A protein surface made of exposed strand edges and greasy helical faces poses a double problem: a partner must satisfy backbone hydrogen bonds while covering nonpolar side chains and accommodating the charges around them. Here that surface belonged to a GHMP kinase C-terminal domain-containing protein from a Thermoprotei archaeon, and the partner was a 63-residue minibinder. All structures and binding effects below were computed, and none was measured.

Target sequence: MRRSSGSVHAPVRERYLRGDPEVIEAVRRLIEIAEEGERAIIRSDWSSLGELMNENYDVAREVGWAYEIDDKLRRIGLRNGAIAGKLGSAGNGGVMVFLCPEGRKRVIRALRKAGVKVFVPEMSSGVR

Starting binder: VKFKKGFSVLLVFKNASSSSDEAFEKYKRDIEDVKAKFSSSSSSSEDDDVRTLKYILFGDDKL

In silico complex, binder last:
Amino acid sequence: MRRSSGSVHAPVRERYLRGDPEVIEAVRRLIEIAEEGERAIIRSDWSSLGELMNENYDVAREVGWAYEIDDKLRRIGLRNGAIAGKLGSAGNGGVMVFLCPEGRKRVIRALRKAGVKVFVPEMSSGVR
Amino acid sequence: VKFKKGFSVLLVFKNASSSSDEAFEKYKRDIEDVKAKFSSSSSSSEDDDVRTLKYILFGDDKL
């Protein structure tokens, strides 16, 4: 029987609260990545941002947060033009995030063909 | 900070049961709530976009 879990946070949180060294180090590195990522966003350095997103995925994968479906979807995105893909942030189980500097229509088509929903958030600067 | 046209962040919902559809719709709502919060208290729409993108990519809650 395969157990599907949308509660990735519960096992990680329990291990974190108990002081599991691998989880503590992973969380520390993810925080550092987020800080560096914010600076990359401010500078519009999309290449560096992409590298940080991919490292975020690698860290998550090392501690067992990524499933085979995540690897598959990420590979589809990257093969079709995304420069980076990672798991959604805490509280957002079941979501992946991709960075696409160009050619996003091809990435979107490929992912939708794999049977997933794709949403493109509108940036807030369009208010009026 | 100004975002170039032609760059996109894609949110991808993994295939699952109907409860996963609710999770995806909730996540879309959470993003809109965050955007509204920043817009109401921000002095610059460019700062709003940076904060929103950081939230989408890295989350400010815990990770």

In the starting model, the binder's strand lay between two target strands, hydrogen-bonding to both. Its first helix rested near target F119, and its second against the target's helices. Each step changed the binder and was compared with the parent sequence, the best design up to then.

Step 1 was F7I+Y27W. Binder F7, in a loop, lay against target W46, L99 and P101, while Y27, in the first helix, touched target V95. The ranking was essentially unchanged. I7 kept those partners and added a backbone hydrogen bond to P101, and W27 shifted to target F119, suggesting room for alternative hydrophobic side chains.

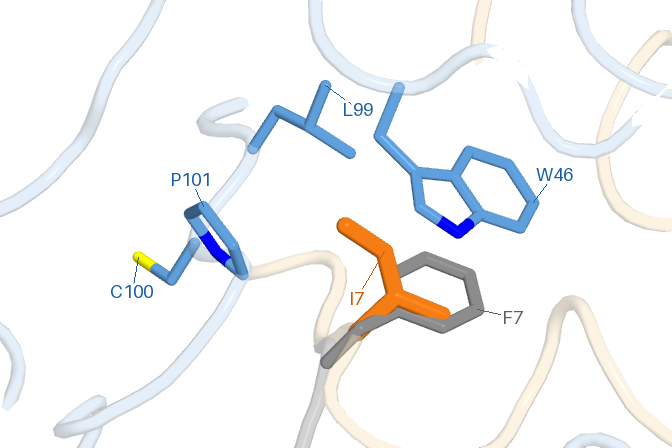
F7I beside target W46, L99 and P101, with the old side chain gray, the new one orange and target residues blue. Each close-up shows one of several predicted models, with close polar atoms joined by dashes; the text counts only contacts that most of the models share.

Step 2 was K14E+F24Y+F58W. Binder K14 formed a salt bridge with target D70, F24 touched target K117 and F119, and F58 covered target A34, G37 and L49. The predicted effect was neutral. E14 faced D70 with a like charge but kept its backbone bond to target G94. Y24 retained F119, and W58 traded L49 for target E38 and K86. A new salt bridge from binder K62 to target E35 may have offset the lost one.

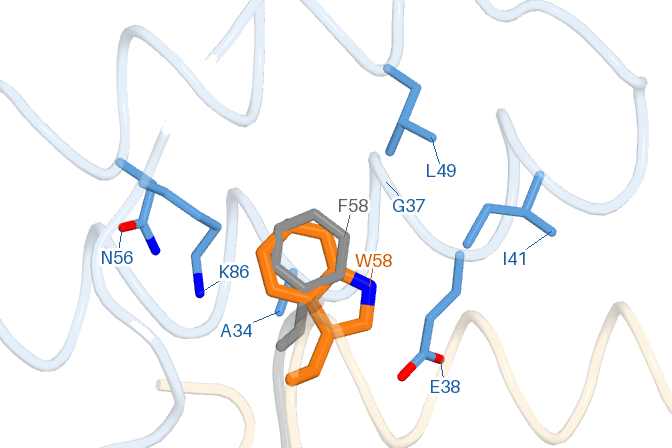
F58W among target A34, G37, E38, L49 and K86.

In step 3, F13D+Y27F+K28V, strand residue F13 had a backbone bond to target K117, while Y27 and K28 touched target V95 and F119, respectively. The variant ranked level with its parent. D13 kept the bond, which needs no particular side chain, and F27 and V28 preserved the packing, with F27 also reaching target N92.

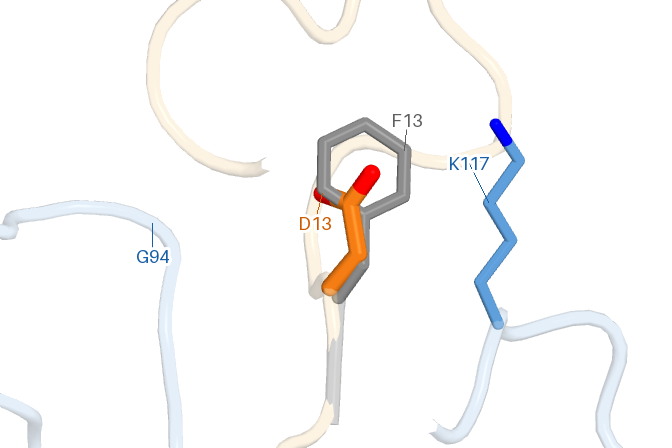
F13D near target G94 and K117.

Step 4, K2N+F13Y+K62E, altered F13 again, along with two loop lysines: K2 had no stable partner, and K62 grazed target I31. Predicted binding hardly moved. Y13 added packing on target G94 and V95, apparently of little value, while N2 and E62 stayed peripheral.

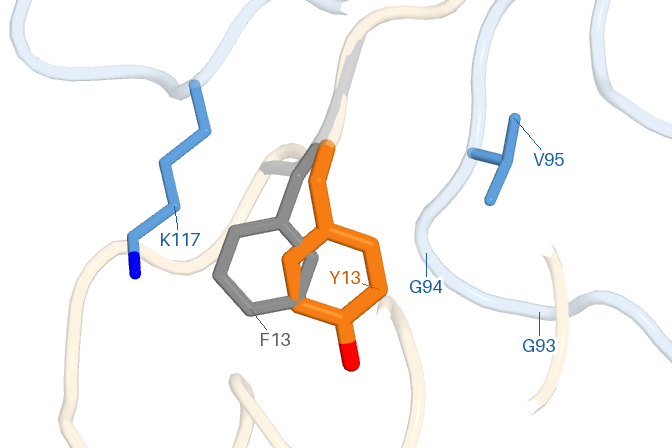
F13Y beside target G94, V95 and K117.

Step 5 was S39D+D49E. Binder S39 made no lasting contact, but D49, in the second helix, touched target M123 and hydrogen-bonded to target S124 and S125. The pair performed like the parent in silico. D39 remained free and E49 merely rested on S124, so those hydrogen bonds seemed dispensable, perhaps because water competes well for them.

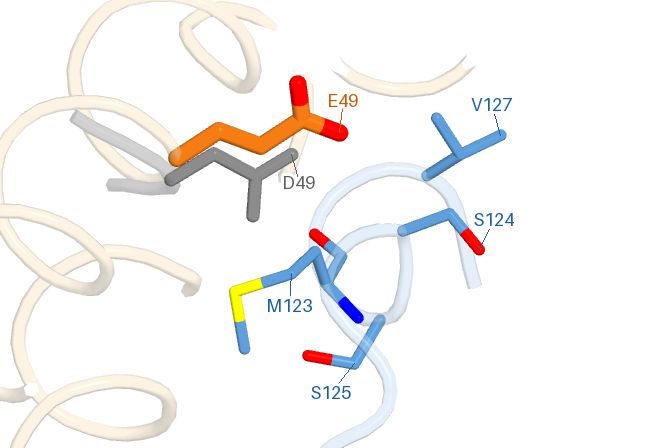
D49E beside target M123, S124 and S125.

Step 6 combined D21L+S39R+L57R. Binder D21 paired with target K117, S39 was unengaged, and L57, in the second helix, nestled against target L49, M53 and V97. The changes were predicted to weaken binding greatly, and no reliable bound structure emerged. Burying arginine among nonpolar groups was a plausible cause, though the lost salt bridge could have contributed.

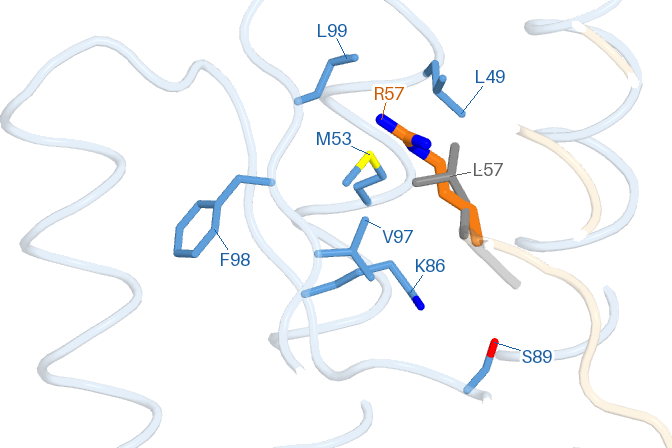
L57R among target L49, M53, K86 and V97.

Step 7, S8E+L10Y+V12I, concerned the strand. Binder S8 hydrogen-bonded to target R104, L10 packed against target F98, C100, V107 and I108, and V12 against F98 and target V116. The rank held steady. Y10 bonded to the R104 backbone and I12 additionally reached target L73 and L111, among others, but E8 approached the like-charged target E102. Gains and costs may have cancelled.

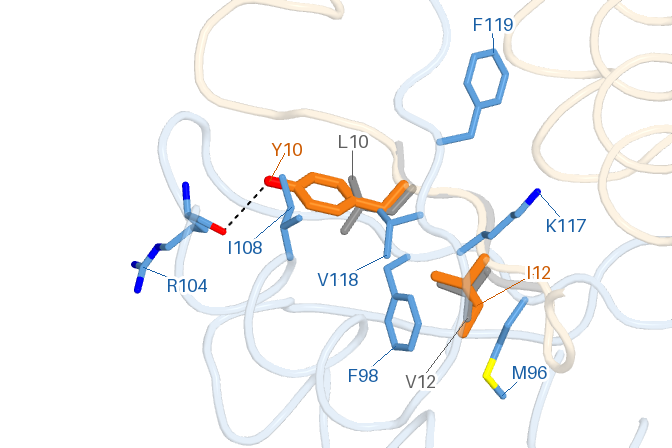
L10Y and V12I near target F98, R104, I108 and V118.

Step 8, D49E+D61F, replaced the aspartate bonded to target S124 and S125 and a loop aspartate with no regular partner. No appreciable effect was predicted. E49 only brushed the serines, while F61 settled on target V27, L30 and W65. Extra hydrophobic contact at this edge evidently did not guarantee a gain.

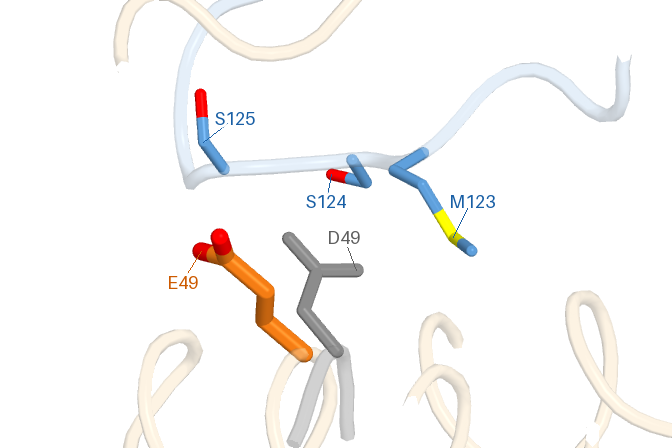
D49E near target M123, S124 and S125.

Step 9 was F7N+L57W, at the binder residues facing target W46, L99 and P101, and target L49, M53 and V97, respectively. The variant ranked lower, and its placement was uncertain. Asparagine may have covered the first patch poorly, or tryptophan may have overcrowded the second.

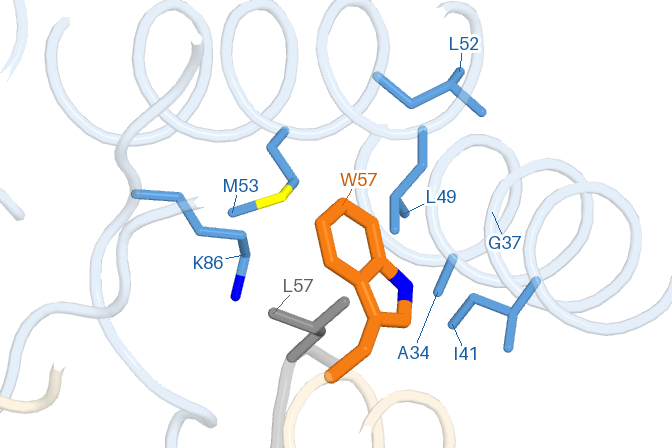
L57W amid target I41, L49, M53 and K86.

In step 10, K54R+F58T, both changes fell in the second helix, where K54 formed a salt bridge with target E38 and F58 covered target A34, G37 and L49. The predicted effect was negative, without a dependable model of the complex. Since arginine preserved the charge, suspicion fell on threonine, probably too small to fill the hollow over alanine and glycine.

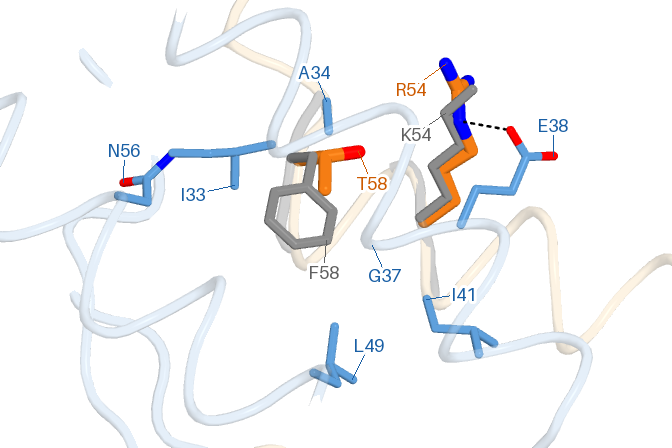
K54R and F58T facing target A34, G37, E38 and L49.

Step 11 was F3Y+D49E. Binder loop residue F3 touched target W46 and M123, and D49 bonded to target S124 and S125. The variant neither outperformed nor underperformed in silico. Y3 kept only W46 and E49 only S124, while binder V50 gained target I42, suggesting a forgiving region.

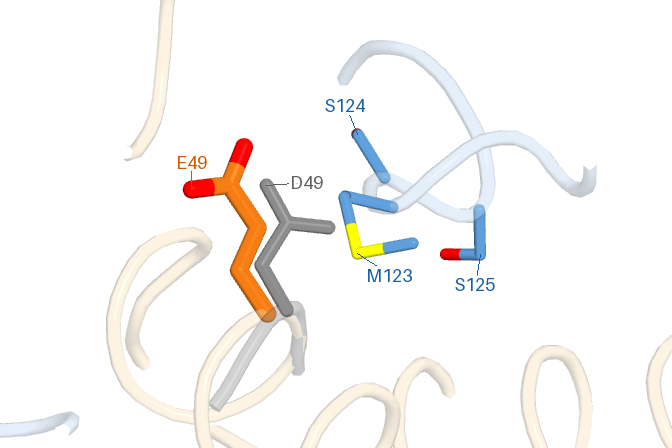
D49E alongside target M123, S124 and S125.

Step 12 combined L11D+K28E+D49E. Strand residue L11 lay on target V97, F119 and P121, K28 leaned on F119, and D49 held the same serines. Binding was predicted to weaken, and the binder could not be placed with confidence. D49E had been tolerated before, so the likelier cause was acid introduced around F119, especially at the enclosed position 11.

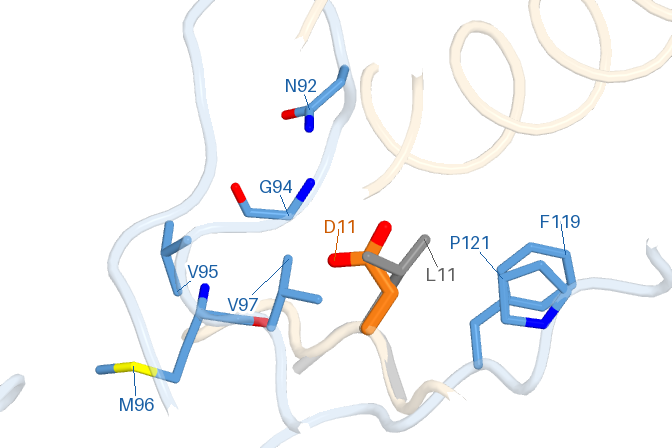
L11D near target V97, F119 and P121.

Step 13 was G6P+V9I+D21S. Binder G6 had a backbone bond to target E102, V9 skimmed both target strands, and D21 paired with target K117. The ranking stayed about the same. P6, lacking an amide hydrogen, lost its bond, I9 packed on target L99 and P121, and S21 hydrogen-bonded to K117. That salt bridge thus appeared replaceable.

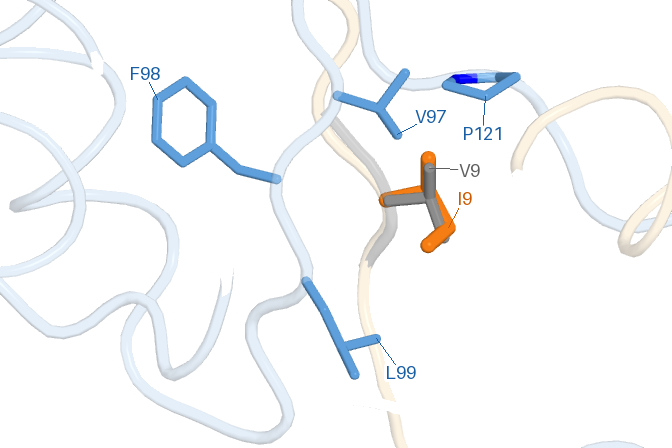
V9I beside target V97, L99 and P121.

Step 14, D49Y+K54E+F58K, replaced the binder's contacts with target S124 and S125, with target E38, and with the hollow at target A34 and G37. It underperformed in silico and yielded no trustworthy binding mode. Repulsion between E54 and E38, or a charge where the ring had been, could explain this, although Y49 was not excluded.

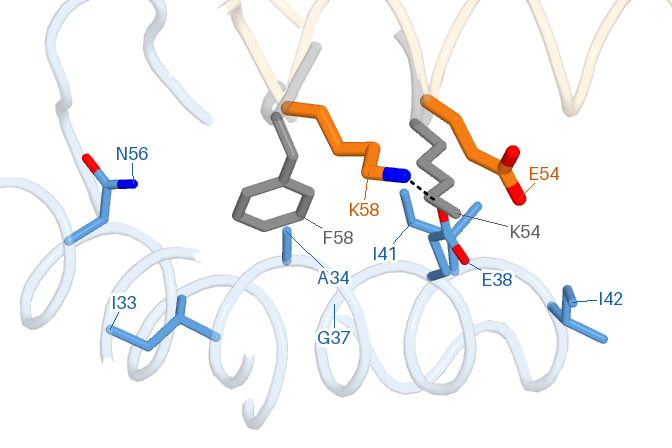
K54E and F58K opposite target A34, G37 and E38.

Step 15 was F3L+K4P, in the N-terminal loop, where F3 touched target W46 and M123 and K4 had no consistent partner. The variant ranked higher and became the first new parent sequence. L3 kept both contacts, while P4 and binder V1 joined it on W46. Proline may have stiffened the loop while offering a nonpolar ring to the indole.

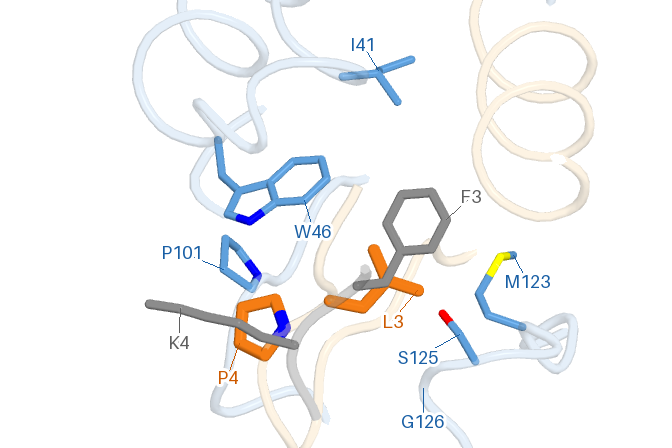
F3L and K4P around target W46 and M123.

Step 16 was L11P+K35M+D49I. Binder L11 covered target V97, F119 and P121, K35 bonded to the backbone of target E122, and D49 to target S124 and S125. These changes were predicted to strengthen binding and were all kept. P11 lost V97 but retained the other contacts and a backbone bond to F119, necessarily through its carbonyl. M35 grazed P121, and I49 rested on S124. Removing charges may have eased desolvation, but no single change could be credited.

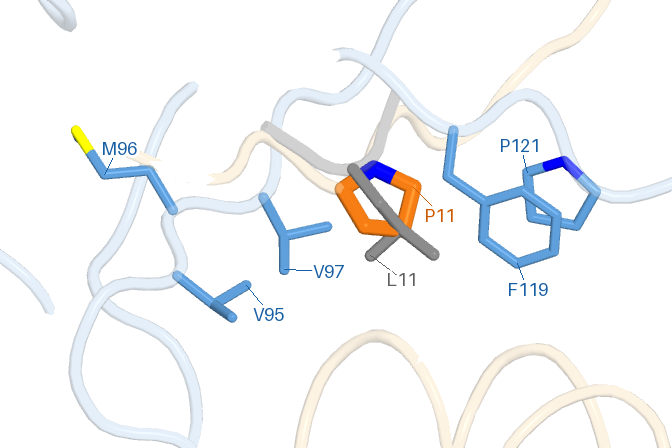
L11P beside target V97, F119 and P121.

Step 17, D30E+E32R, lay in the first helix, where D30 had no stable target contact and E32 just reached target F119. The predicted effect was positive, and both changes were carried forward. R32 packed on F119, as arginine's flat guanidinium group often does on aromatic rings. E30 remained unengaged, though it may have favored the helix.

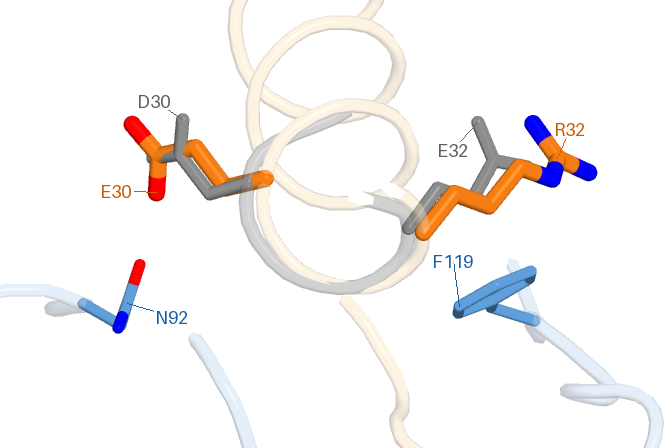
D30E and E32R with target N92 and F119.

Step 18 was S8A+A16L+I31V. Binder S8 touched and hydrogen-bonded to target R104, loop residue A16 grazed target G115 and K117, and I31 lay on target F119. The variant outperformed its parent in silico and replaced it. A8 kept its packing and its backbone bond to target C100, while the backbone of binder F7 now bonded to R104. V31 held F119, and L16 covered G115 and target V116, a possible source of the gain.

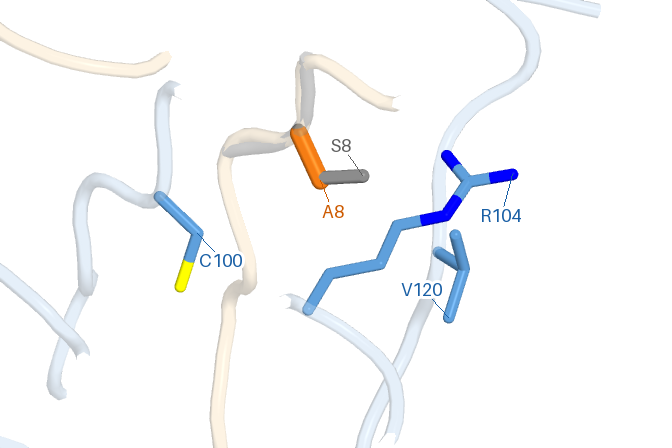
S8A near target C100, R104 and V120.

Step 19 combined F24T+D48Y+D61G. Binder F24 by then spanned target K117, V118 and F119, D48 brushed target S124, and D61 was unengaged. The variant ranked far lower and was discarded. Neither T24 nor Y48 held the target, G61 only grazed target I31, and binder L3, L16 and D21 lost contacts. Since tyrosine had been tolerated at 24, losing the ring was the likeliest cause, though it was not tested alone.

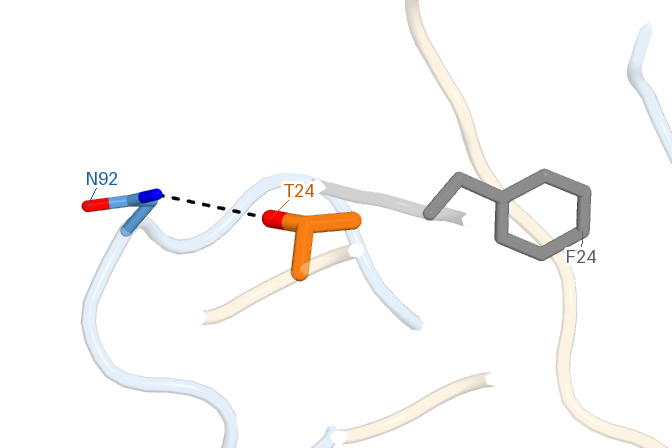
F24T near target N92, with the old binder laid onto the new pose.

The best design was that of step 18, carrying F3L+K4P+S8A+L11P+A16L+D30E+I31V+E32R+K35M+D49I. It ranked far higher than the start, and its interface was predicted with confidence.

Final binder: VKLPKGFAVLPVFKNLSSSSDEAFEKYKREVRDVMAKFSSSSSSSEDDIVRTLKYILFGDDKL

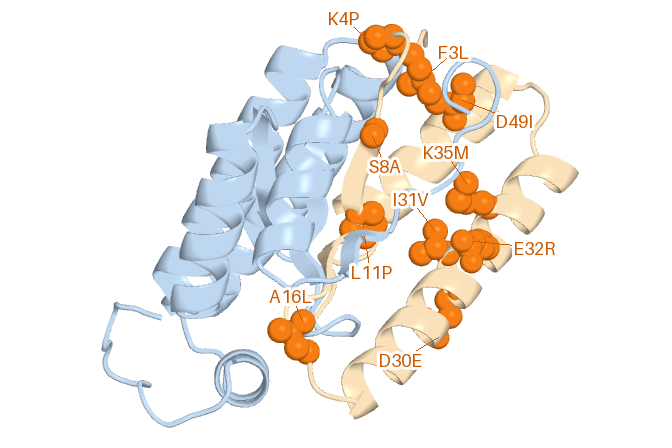
The final complex, with the target pale blue, the binder pale orange and side chains differing from the start as orange spheres.

The predictions favored a binder strand, at positions 8 to 14, paired with both target strand edges, with hydrophobic side chains at 10 and 12 and leucine or proline at 11. Target F119 was best surrounded by an aromatic ring at 24 and further packing from 27, 28, 31 and 32. Nonpolar residues at 3, 4 and 7 suited target W46, as leucine at 16 suited target V116. In the second helix, the models favored leucine at 57 and a large aromatic at 58, with lysine at 54 opposite target E38.

Polar side-chain contacts from binder 8, 14, 21, 35 and 49 appeared negotiable. The predictions argued against charge at 11, 57 or 58, excess bulk at 57, and small polar residues at 7, 24 or 58, with the caveat that each of these was tried only alongside other changes.